The target is the bacterial large ribosomal subunit protein uL18: MMKKISKDPKKRRKKRVSGNIFGTKEKPRISPFLSNRFTYIQIIDDVQRKTLTSYSSLKLARSNKHSKGKKVDEAKIVGLELAKQARKLGVTKAIFDRGLYAYKGRVRALAEGLREGGLKI

The starting binder is a nanobody, numbered sequentially rather than by an antibody scheme: EVQLVESGGGLVQAGGSLRLSCAASGFIFEYSNMGWYRQAPGKQRVVVASIDFAGDTKYPDSVKGRFTISRDNAKNTVYLQMNSLKPEDTAVYYCAKTKYQFETATHWGQGTQVTVSS

In silico complex, binder last:
């Protein structure tokens, strides 16, 4: 089956702005999403176009009283928990795709949690 | 403020055993990476055991098989069980909070002296 080129200009521009960010099963892409209330994060295999695993501060709030507090503290714990899930899948390295988010606040805390949890990013 | 308080050090004969404890406070212990380091007279402080937040442990070859690090998240405590002790294990032992296993220690305890006699 021939690979189709996306005709959506925003999808093409996003791919170019992200540069060579393309996740595989062995080195997947980690994609954060920040809403006003919650921090979400996914591990993505771009070859299979599938989310390998995900976590969020909403999921953390339902499972752990220690995480209730500042959004930055929660984001670090979300990163730690995702790294723990990644290790169960045999994932030891990944590409952190911050997209258009600045590397600060919750995004920085997520990355720090991933690294402290043992993921090479 | 992060506080780490070691206990359990002392004098022990070669071949003996000793268990160190480290009571931790001032941070979310269950999501921390912890380690034990030691400093022999005239030497640099070096890691002898680490345990990450998920319970995975690492040891240098010099103590592997003899030392065991463990944690009790309910008691905010990390332990070091030291077996088959040798005179070269004589040192001040420090509990540490780390960012990464075996590399960065961000906070230290006061240390506890372990002396292994011949």
């Amino acid at each position: 089956m021939m690979k189709k080129i996306s005709k959506d200009p925003k999808k093409r521009r996003k791919k170019r702005v992200s540069g060579n960010i393309f996740g595989t099963k062995e080195k997947p892409r980690i994609s954060p999403f920040l809403s006003n209330r919650f921090t979400y994060i996914q591990i993505i295999d771009d070859v299979q176009r599938k989310t390998l695993t995900s976590y969020s501060s909403l999921k953390l709030a339902r499972s752990n009283k220690h995480s209730k507090g500042k959004k930055v503290d929660e984001a670090k714990i979300v990163g730690l928990e995702l790294a723990k899930q990644a290790r169960k899948l045999g994932v030891t390295k990944a590409i952190f795709d911050r997209g258009l988010y600045a590397y600060k606040g919750r995004v920085r805390a997520l990355a720090e949690g991933l690294r402290e949890g043992g993921l090479k990013i | 403020e992060v506080q780490l308080v070691e206990s359990g050090g002392g004098l022990v004969q070669a071949g003996g055993s000793l268990r160190l404890s480290c009571a931790a406070s001032g941070f979310i212990f269950e999501y921390s990476n912890m380690g034990w380091y030691r400093q022999a007279p005239g030497k640099q402080r070096v890691v002898v055991a680490s345990i990450d937040f998920a319970g995975d442990t690492k040891y240098p070859d010099s103590v592997k098989g003899r030392f065991t690090i463990s944690r009790d998240n309910a008691k905010n405590t990390v332990y070091l069980q030291m077996n088959s002790l040798k005179p070269e294990d004589t040192a001040v032992y420090y509990c540490a909070k780390t960012k990464y296993q075996f590399e960065t220690a961000t906070h230290w305890g006061q240390g506890t002296q372990v002396t292994v006699s011949s």

All structures and binding outcomes here are predicted, not measured.

The site is largely helical. From the binder's CDR1 loop, Tyr31 lies against target Ile77, Leu80 and Glu81 and hydrogen bonds to the last, while Asn33 hydrogen bonds to the backbone of target Glu116. In CDR2, Phe53 rests on target Leu80, Lys84 and Gly117, Ala54 touches the same lysine, and Asp52 and Asp56 form salt bridges with target Arg87. In CDR3, Lys99 meets target Glu116, and Tyr100 meets target Arg115 and Glu116. Each candidate changes a binder residue and is compared with the baseline, the best design so far.

What does E30R, a charge reversal in CDR1, do? It is predicted to stabilize the complex and enters the baseline. Glu30 has no lasting contact with the target, whereas Arg30 lies against Lys65 in a target loop. Both are positive, so the gain may come from arginine's reach rather than any attraction between their charges.

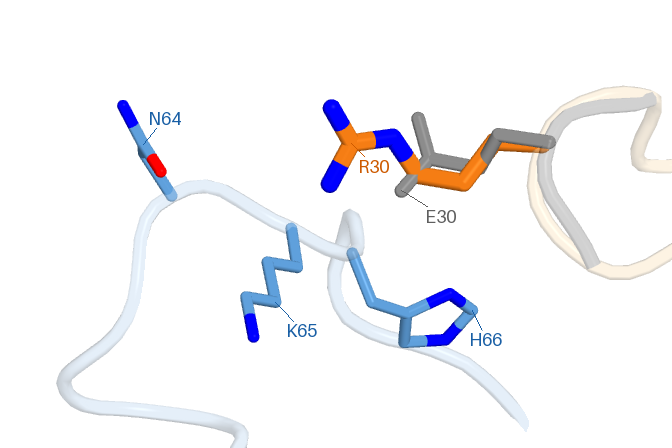
E30R, with the old side chain in gray, the new one in orange, and target Asn64, Lys65 and His66 in blue. These views use one predicted model apiece and draw its polar contacts as dashes; the discussion ignores those that don't recur across predictions.

How does an aromatic ring fare there, in R30Y? The candidate ranks lower, and Arg30 stays. Tyrosine still touches target Lys65, which suggests that contact alone is not enough and that arginine's flexibility or polar tip matters.

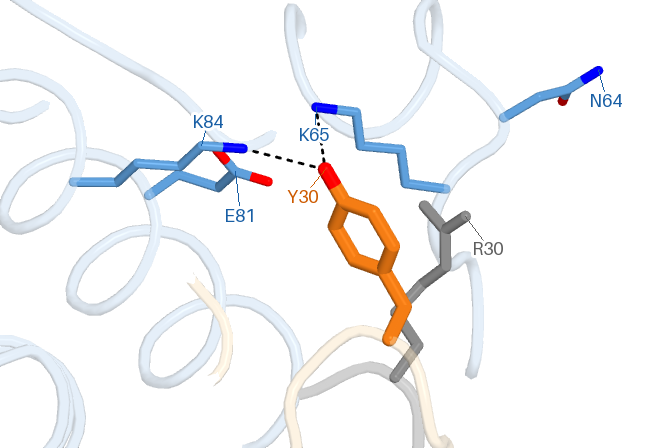
R30Y beside target Asn64, Lys65, Glu81 and Lys84.

What if R30G removes the side chain? This change is expected to hurt. Gly30 gives up the contact with target Lys65, and glycine's extra backbone freedom may also loosen CDR1.

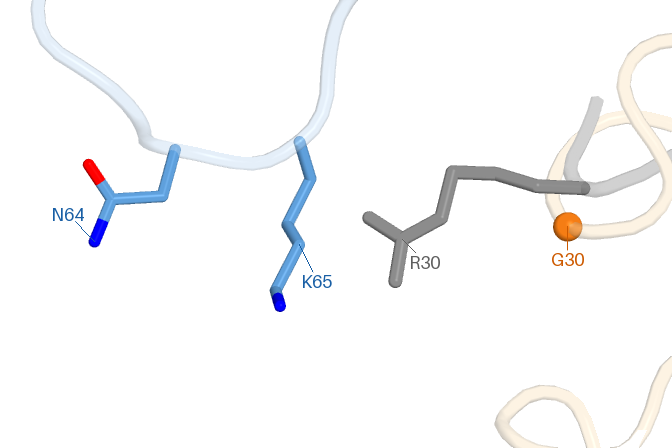
R30G with target Asn64 and Lys65.

Where does R30A, which leaves a methyl group, stand? It is inferior to the baseline by the score. Alanine also loses target Lys65, without being as flexible as glycine, so lack of reach is the simpler explanation for both.

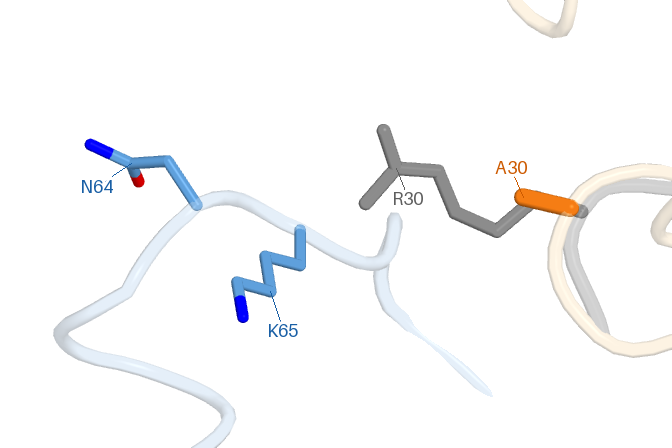
R30A with target Asn64 and Lys65.

What follows from F53K, which puts a lysine in CDR2? It is predicted to destabilize the complex severely. Phe53 covers target Leu80, Lys84 and Gly117, but with lysine the binder cannot be placed reliably, so its new contacts are unknown. A positive charge probably suits neither the nonpolar leucine nor the target's own lysine.

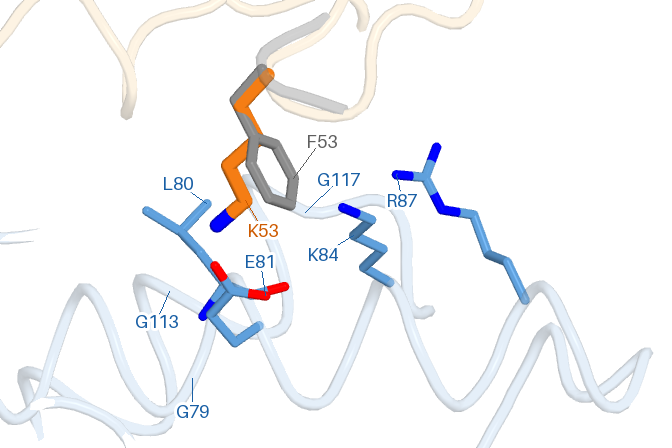
F53K laid onto the baseline's pose, with target residues including Leu80, Lys84 and Gly117.

Back in CDR1, how does the tryptophan of R30W compare? It ranks far lower. Where Arg30 rests on target Lys65, this candidate yields no trustworthy arrangement of the complex. The large, rigid ring may be hard to accommodate, though there are no contacts to confirm it.

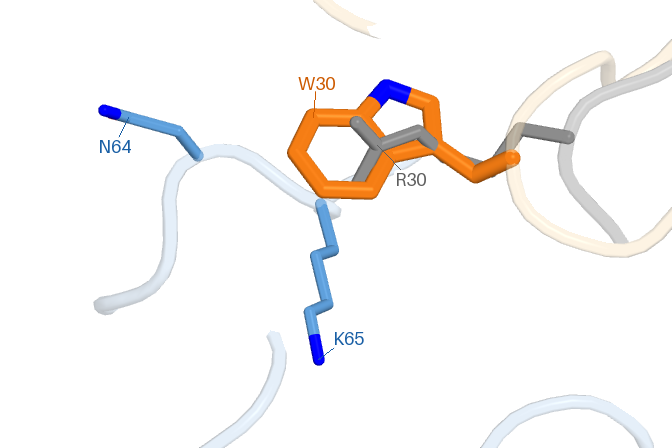
R30W near target Asn64 and Lys65.

What comes of adding a positive charge to CDR3 with Q101R? The change is predicted to be beneficial and is carried forward alongside Arg30. Gln101 makes no consistent contact, while Arg101 lies against target Arg87 and Gly117. That brings like charges together, but arginines can stack, and the binder's Asp52 and Asp56, already paired with target Arg87, may offset the repulsion.

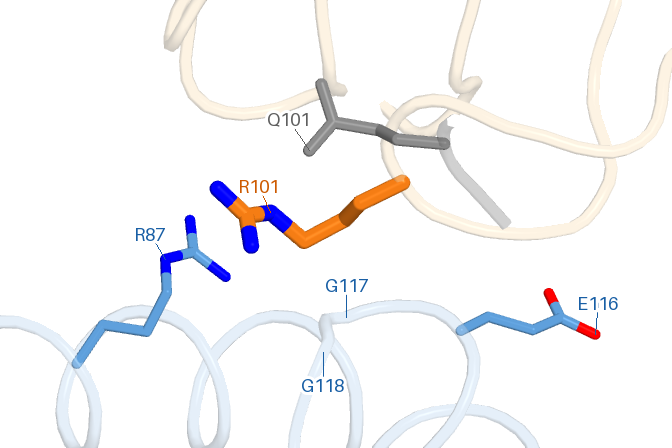
Q101R with target Arg87, Glu116, Gly117 and Gly118.

How does D52Q, an acid-to-amide change in CDR2, turn out? It is expected to hurt badly. Asp52 forms a salt bridge with target Arg87, and the glutamine candidate has no dependable binding mode. Glutamine can hydrogen bond but is longer and neutral, so the lost charge pairing is a likely cause.

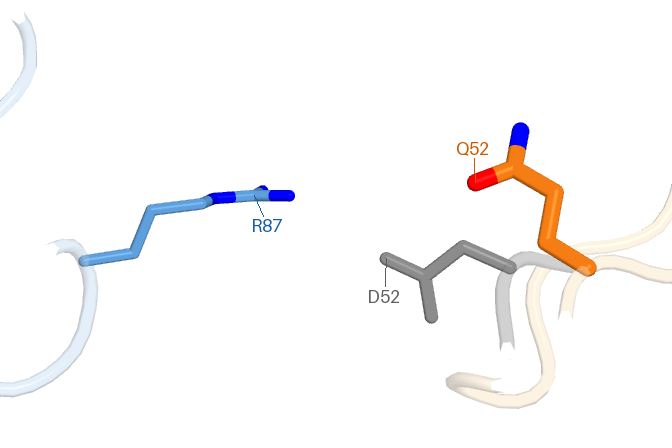
D52Q and target Arg87.

What happens when R101S puts a small polar residue in CDR3? The candidate is far inferior by the score. Arginine's contacts with target Arg87 and Gly117 give way to a glancing touch on target Glu116. Relief from like charges apparently counts for much less than the packing of the long side chain.

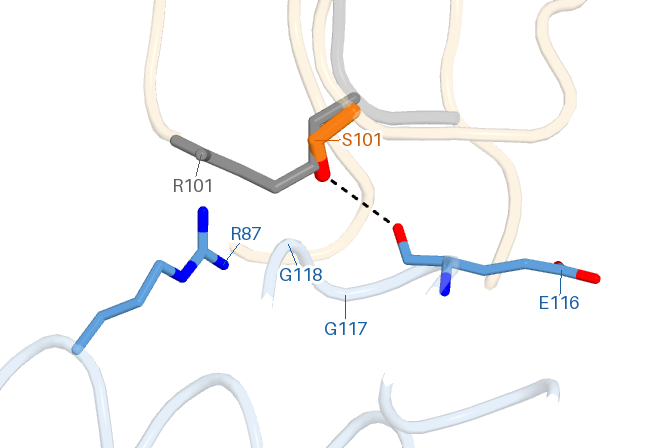
R101S with target Arg87, Glu116, Gly117 and Gly118.

What is the effect of a negative charge in CDR2, through F53D? It is predicted to be strongly deleterious. In this baseline Phe53 sits on target Leu80 and Lys84, and with aspartate the binder's placement becomes uncertain. Since either charge fares poorly, this patch seems to call for a nonpolar partner for the leucine and the lysine's hydrocarbon stem.

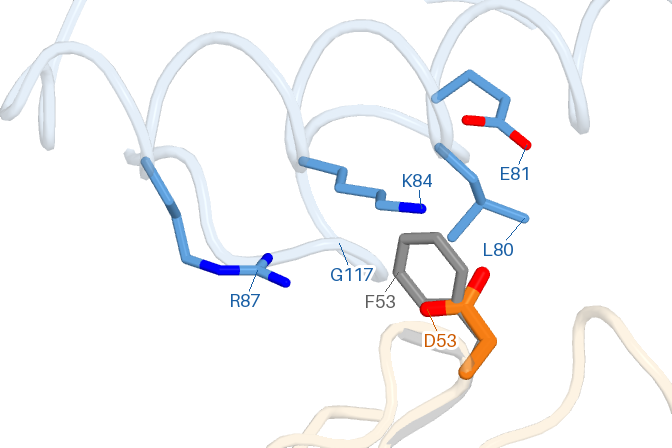
F53D laid onto the baseline's pose, with target Leu80, Glu81, Lys84, Arg87 and Gly117.

How does the complex respond to R30D, a short acid in CDR1? The change is predicted to destabilize it greatly. Arg30 now both touches target Lys65 and hydrogen bonds to its backbone. Asp30 does neither, and the bond from binder Asn33 to the backbone of target Glu116 also disappears. An acid near lysine sounds attractive, but length and hydrogen-bond donation appear to matter more here.

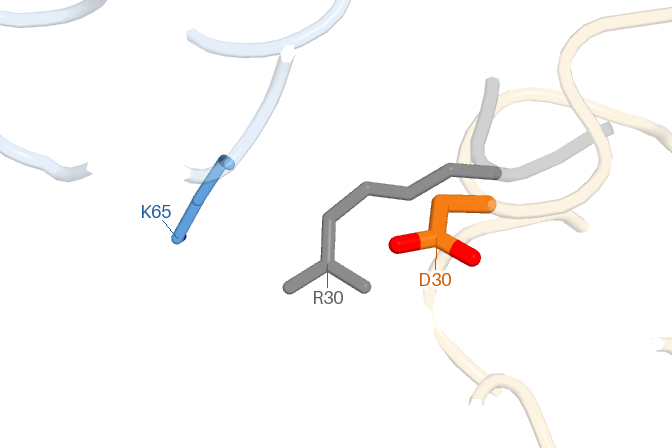
R30D and target Lys65.

Next door, what does Y31W achieve by trading one aromatic for another? This candidate ranks much lower. Trp31 keeps target Ile77 and Leu80 and touches Lys65, but loses tyrosine's packing and hydrogen bond with target Glu81. Tyrosine probably fits because it offers both a ring for the helix's nonpolar residues and a hydroxyl for its acid.

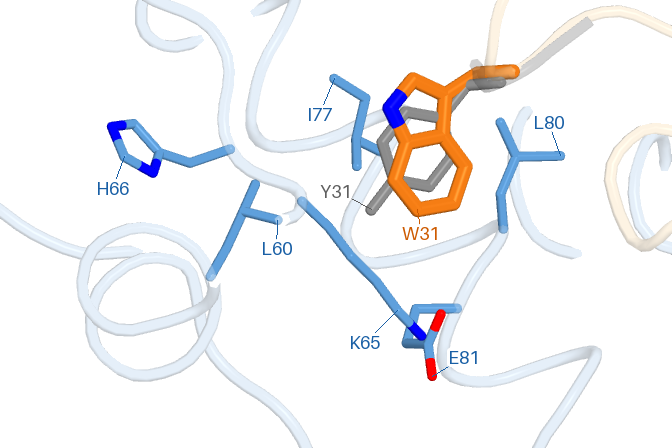
Y31W among target Leu60, Lys65, His66, Ile77, Leu80 and Glu81.

What is the result of placing glycine in CDR2 with D52G? It is predicted to be highly deleterious. The acid that pairs with target Arg87 is gone, and no reliable complex emerges. With glutamine and glycine both faring badly despite their different sizes, the missing carboxylate is the likely common cause.

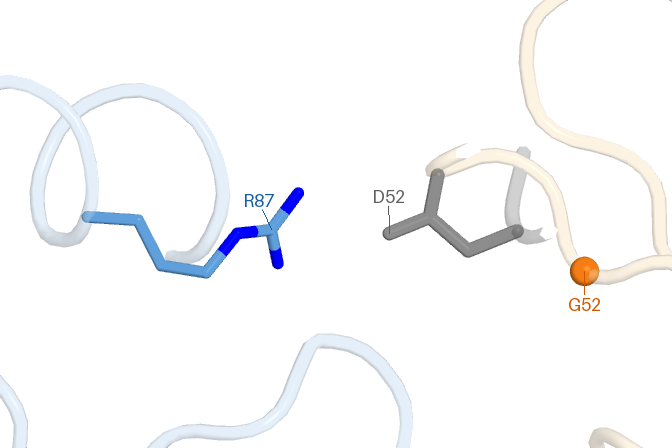
D52G and target Arg87.

And what of glycine in CDR3, with T104G? The candidate is superior by the score and becomes the baseline, retaining Arg30 and Arg101. Neither threonine nor glycine holds a contact with the target here, so contacts do not explain the gain. Glycine might let the loop settle more comfortably.

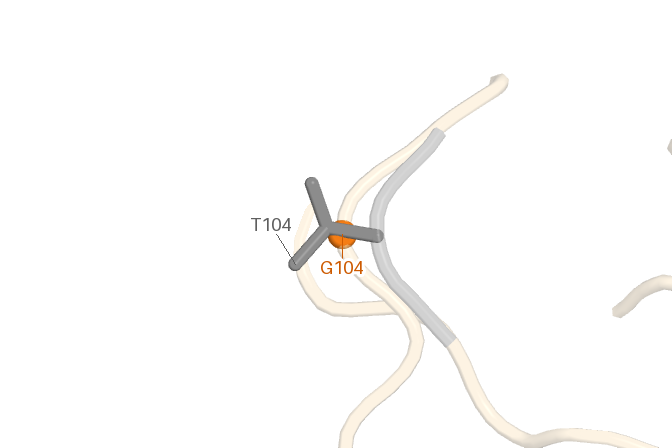
T104G, with no target residue close enough to be drawn.

How does I28S, which makes a CDR1 residue smaller and polar, perform? It is expected to hurt considerably. In the current baseline Ile28 leans on His66 in the target's loop, a contact that serine fails to keep. The branched hydrocarbon presumably gives the histidine ring a surface to rest on.

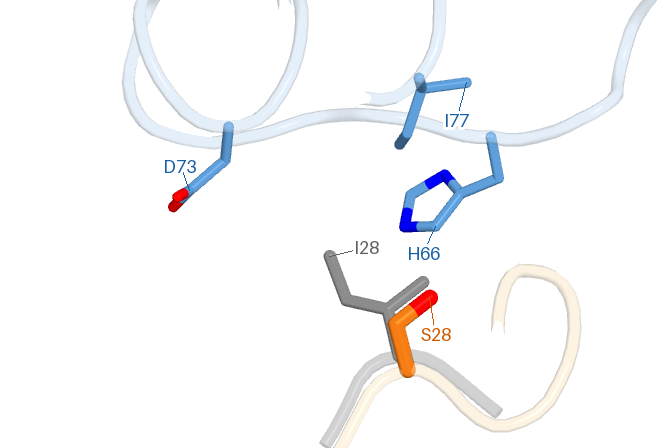
I28S with target His66, Asp73 and Ile77.

Where does F53H, with a different ring in CDR2, land? It ranks far below the baseline. His53 keeps target Leu80 but loses Lys84. CDR1 suffers too, as binder Ile28 leaves target His66 and binder Tyr31 leaves target Lys65 and Leu80. This suggests that phenylalanine helps seat the wider interface in a way the smaller, more polar histidine cannot.

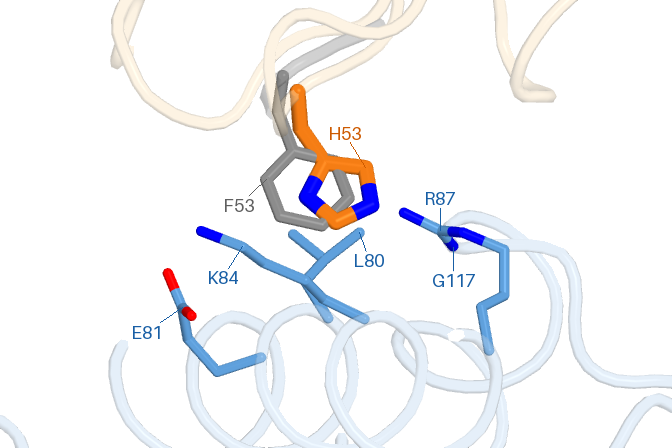
F53H with target Leu80, Glu81, Lys84, Arg87 and Gly117.

What does R30W do now that the baseline includes Arg101 and Gly104? It is again inferior by the score, though less sharply. Trp30 touches target Lys65 and avoids the like-charge pairing, but lacks arginine's hydrogen bond to that residue's backbone. Binder Phe53 gains target Gly117 while binder Ile28 loses target His66, hinting that the bulky ring shifts the fit.

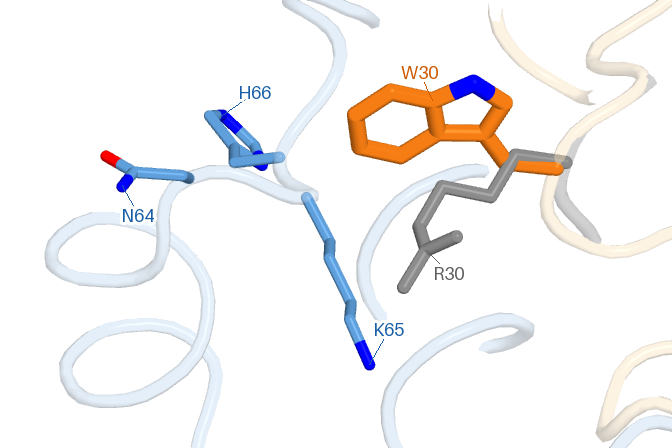
R30W with target Asn64, Lys65 and His66.

What happens when Y100G replaces a CDR3 ring with glycine? The change is predicted to destabilize the complex markedly. Tyr100 lies across target Arg115 and Glu116, whereas Gly100 only grazes the glutamate. A new backbone-to-backbone hydrogen bond joins binder Arg101 to target Glu116, but apparently cannot make up for the ring's broad contact.

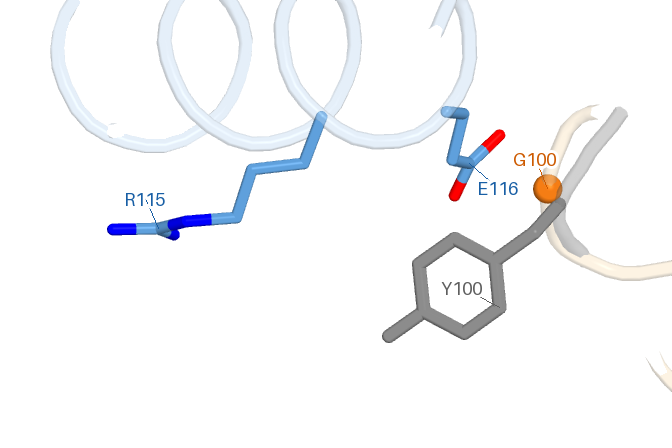
Y100G with target Arg115 and Glu116.

How does a charge reversal in CDR3, R101D, play out? It ranks far lower. Arg101 lies against target Arg87, Gly117 and Gly118, while the aspartate candidate has no convincing docked position. An acid could in principle pair with target Arg87, but aspartate, like serine, may be too short to supply the packing.

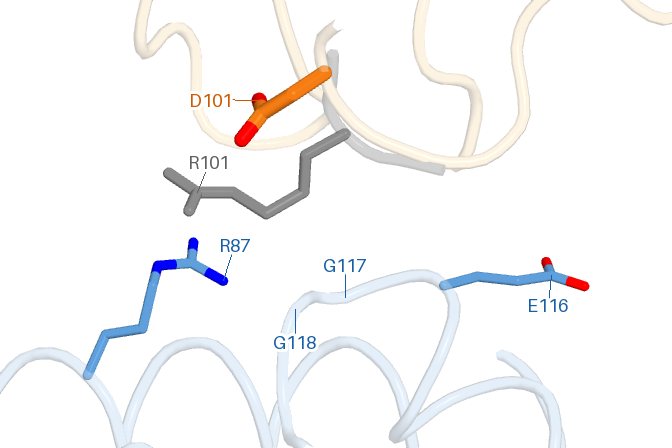
R101D laid onto the baseline's pose, with target Arg87, Glu116, Gly117 and Gly118.

The best design carries E30R, Q101R and T104G, ranks far higher than the start, and has a confidently predicted interface: EVQLVESGGGLVQAGGSLRLSCAASGFIFRYSNMGWYRQAPGKQRVVVASIDFAGDTKYPDSVKGRFTISRDNAKNTVYLQMNSLKPEDTAVYYCAKTKYRFEGATHWGQGTQVTVSS

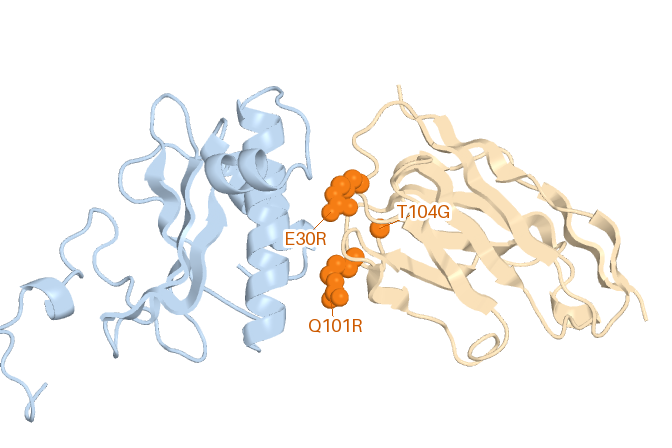
The whole final complex, with the target in pale blue, the binder in pale orange and the side chains that differ from the start as orange spheres.

Against this target, the predictions favor aromatic side chains on the helices: binder Tyr31 on target Ile77, Leu80 and Glu81, binder Phe53 on target Leu80 and Lys84, and binder Tyr100 on target Arg115 and Glu116. They also favor an acid at binder position 52 to pair with target Arg87. Binder Asp56 shares that pairing, and Asn33, Ala54 and Lys99 keep their contacts, though no candidate tests these positions.

Around this core, the predictions prefer long arginines at binder positions 30 and 101, reaching target Lys65 and Arg87 despite the like charges. They also prefer nonpolar isoleucine at 28 against target His66, and glycine over threonine at 104, which makes no lasting contact. The changes to avoid are charged or polar residues at 53, tryptophan at 31, aromatics at 30, loss of the acid at 52, and small side chains at 28, 30, 100 or 101. A nearby positive charge on the target is not reason enough to add an acid, since aspartate at either 30 or 101 is predicted to be strongly deleterious.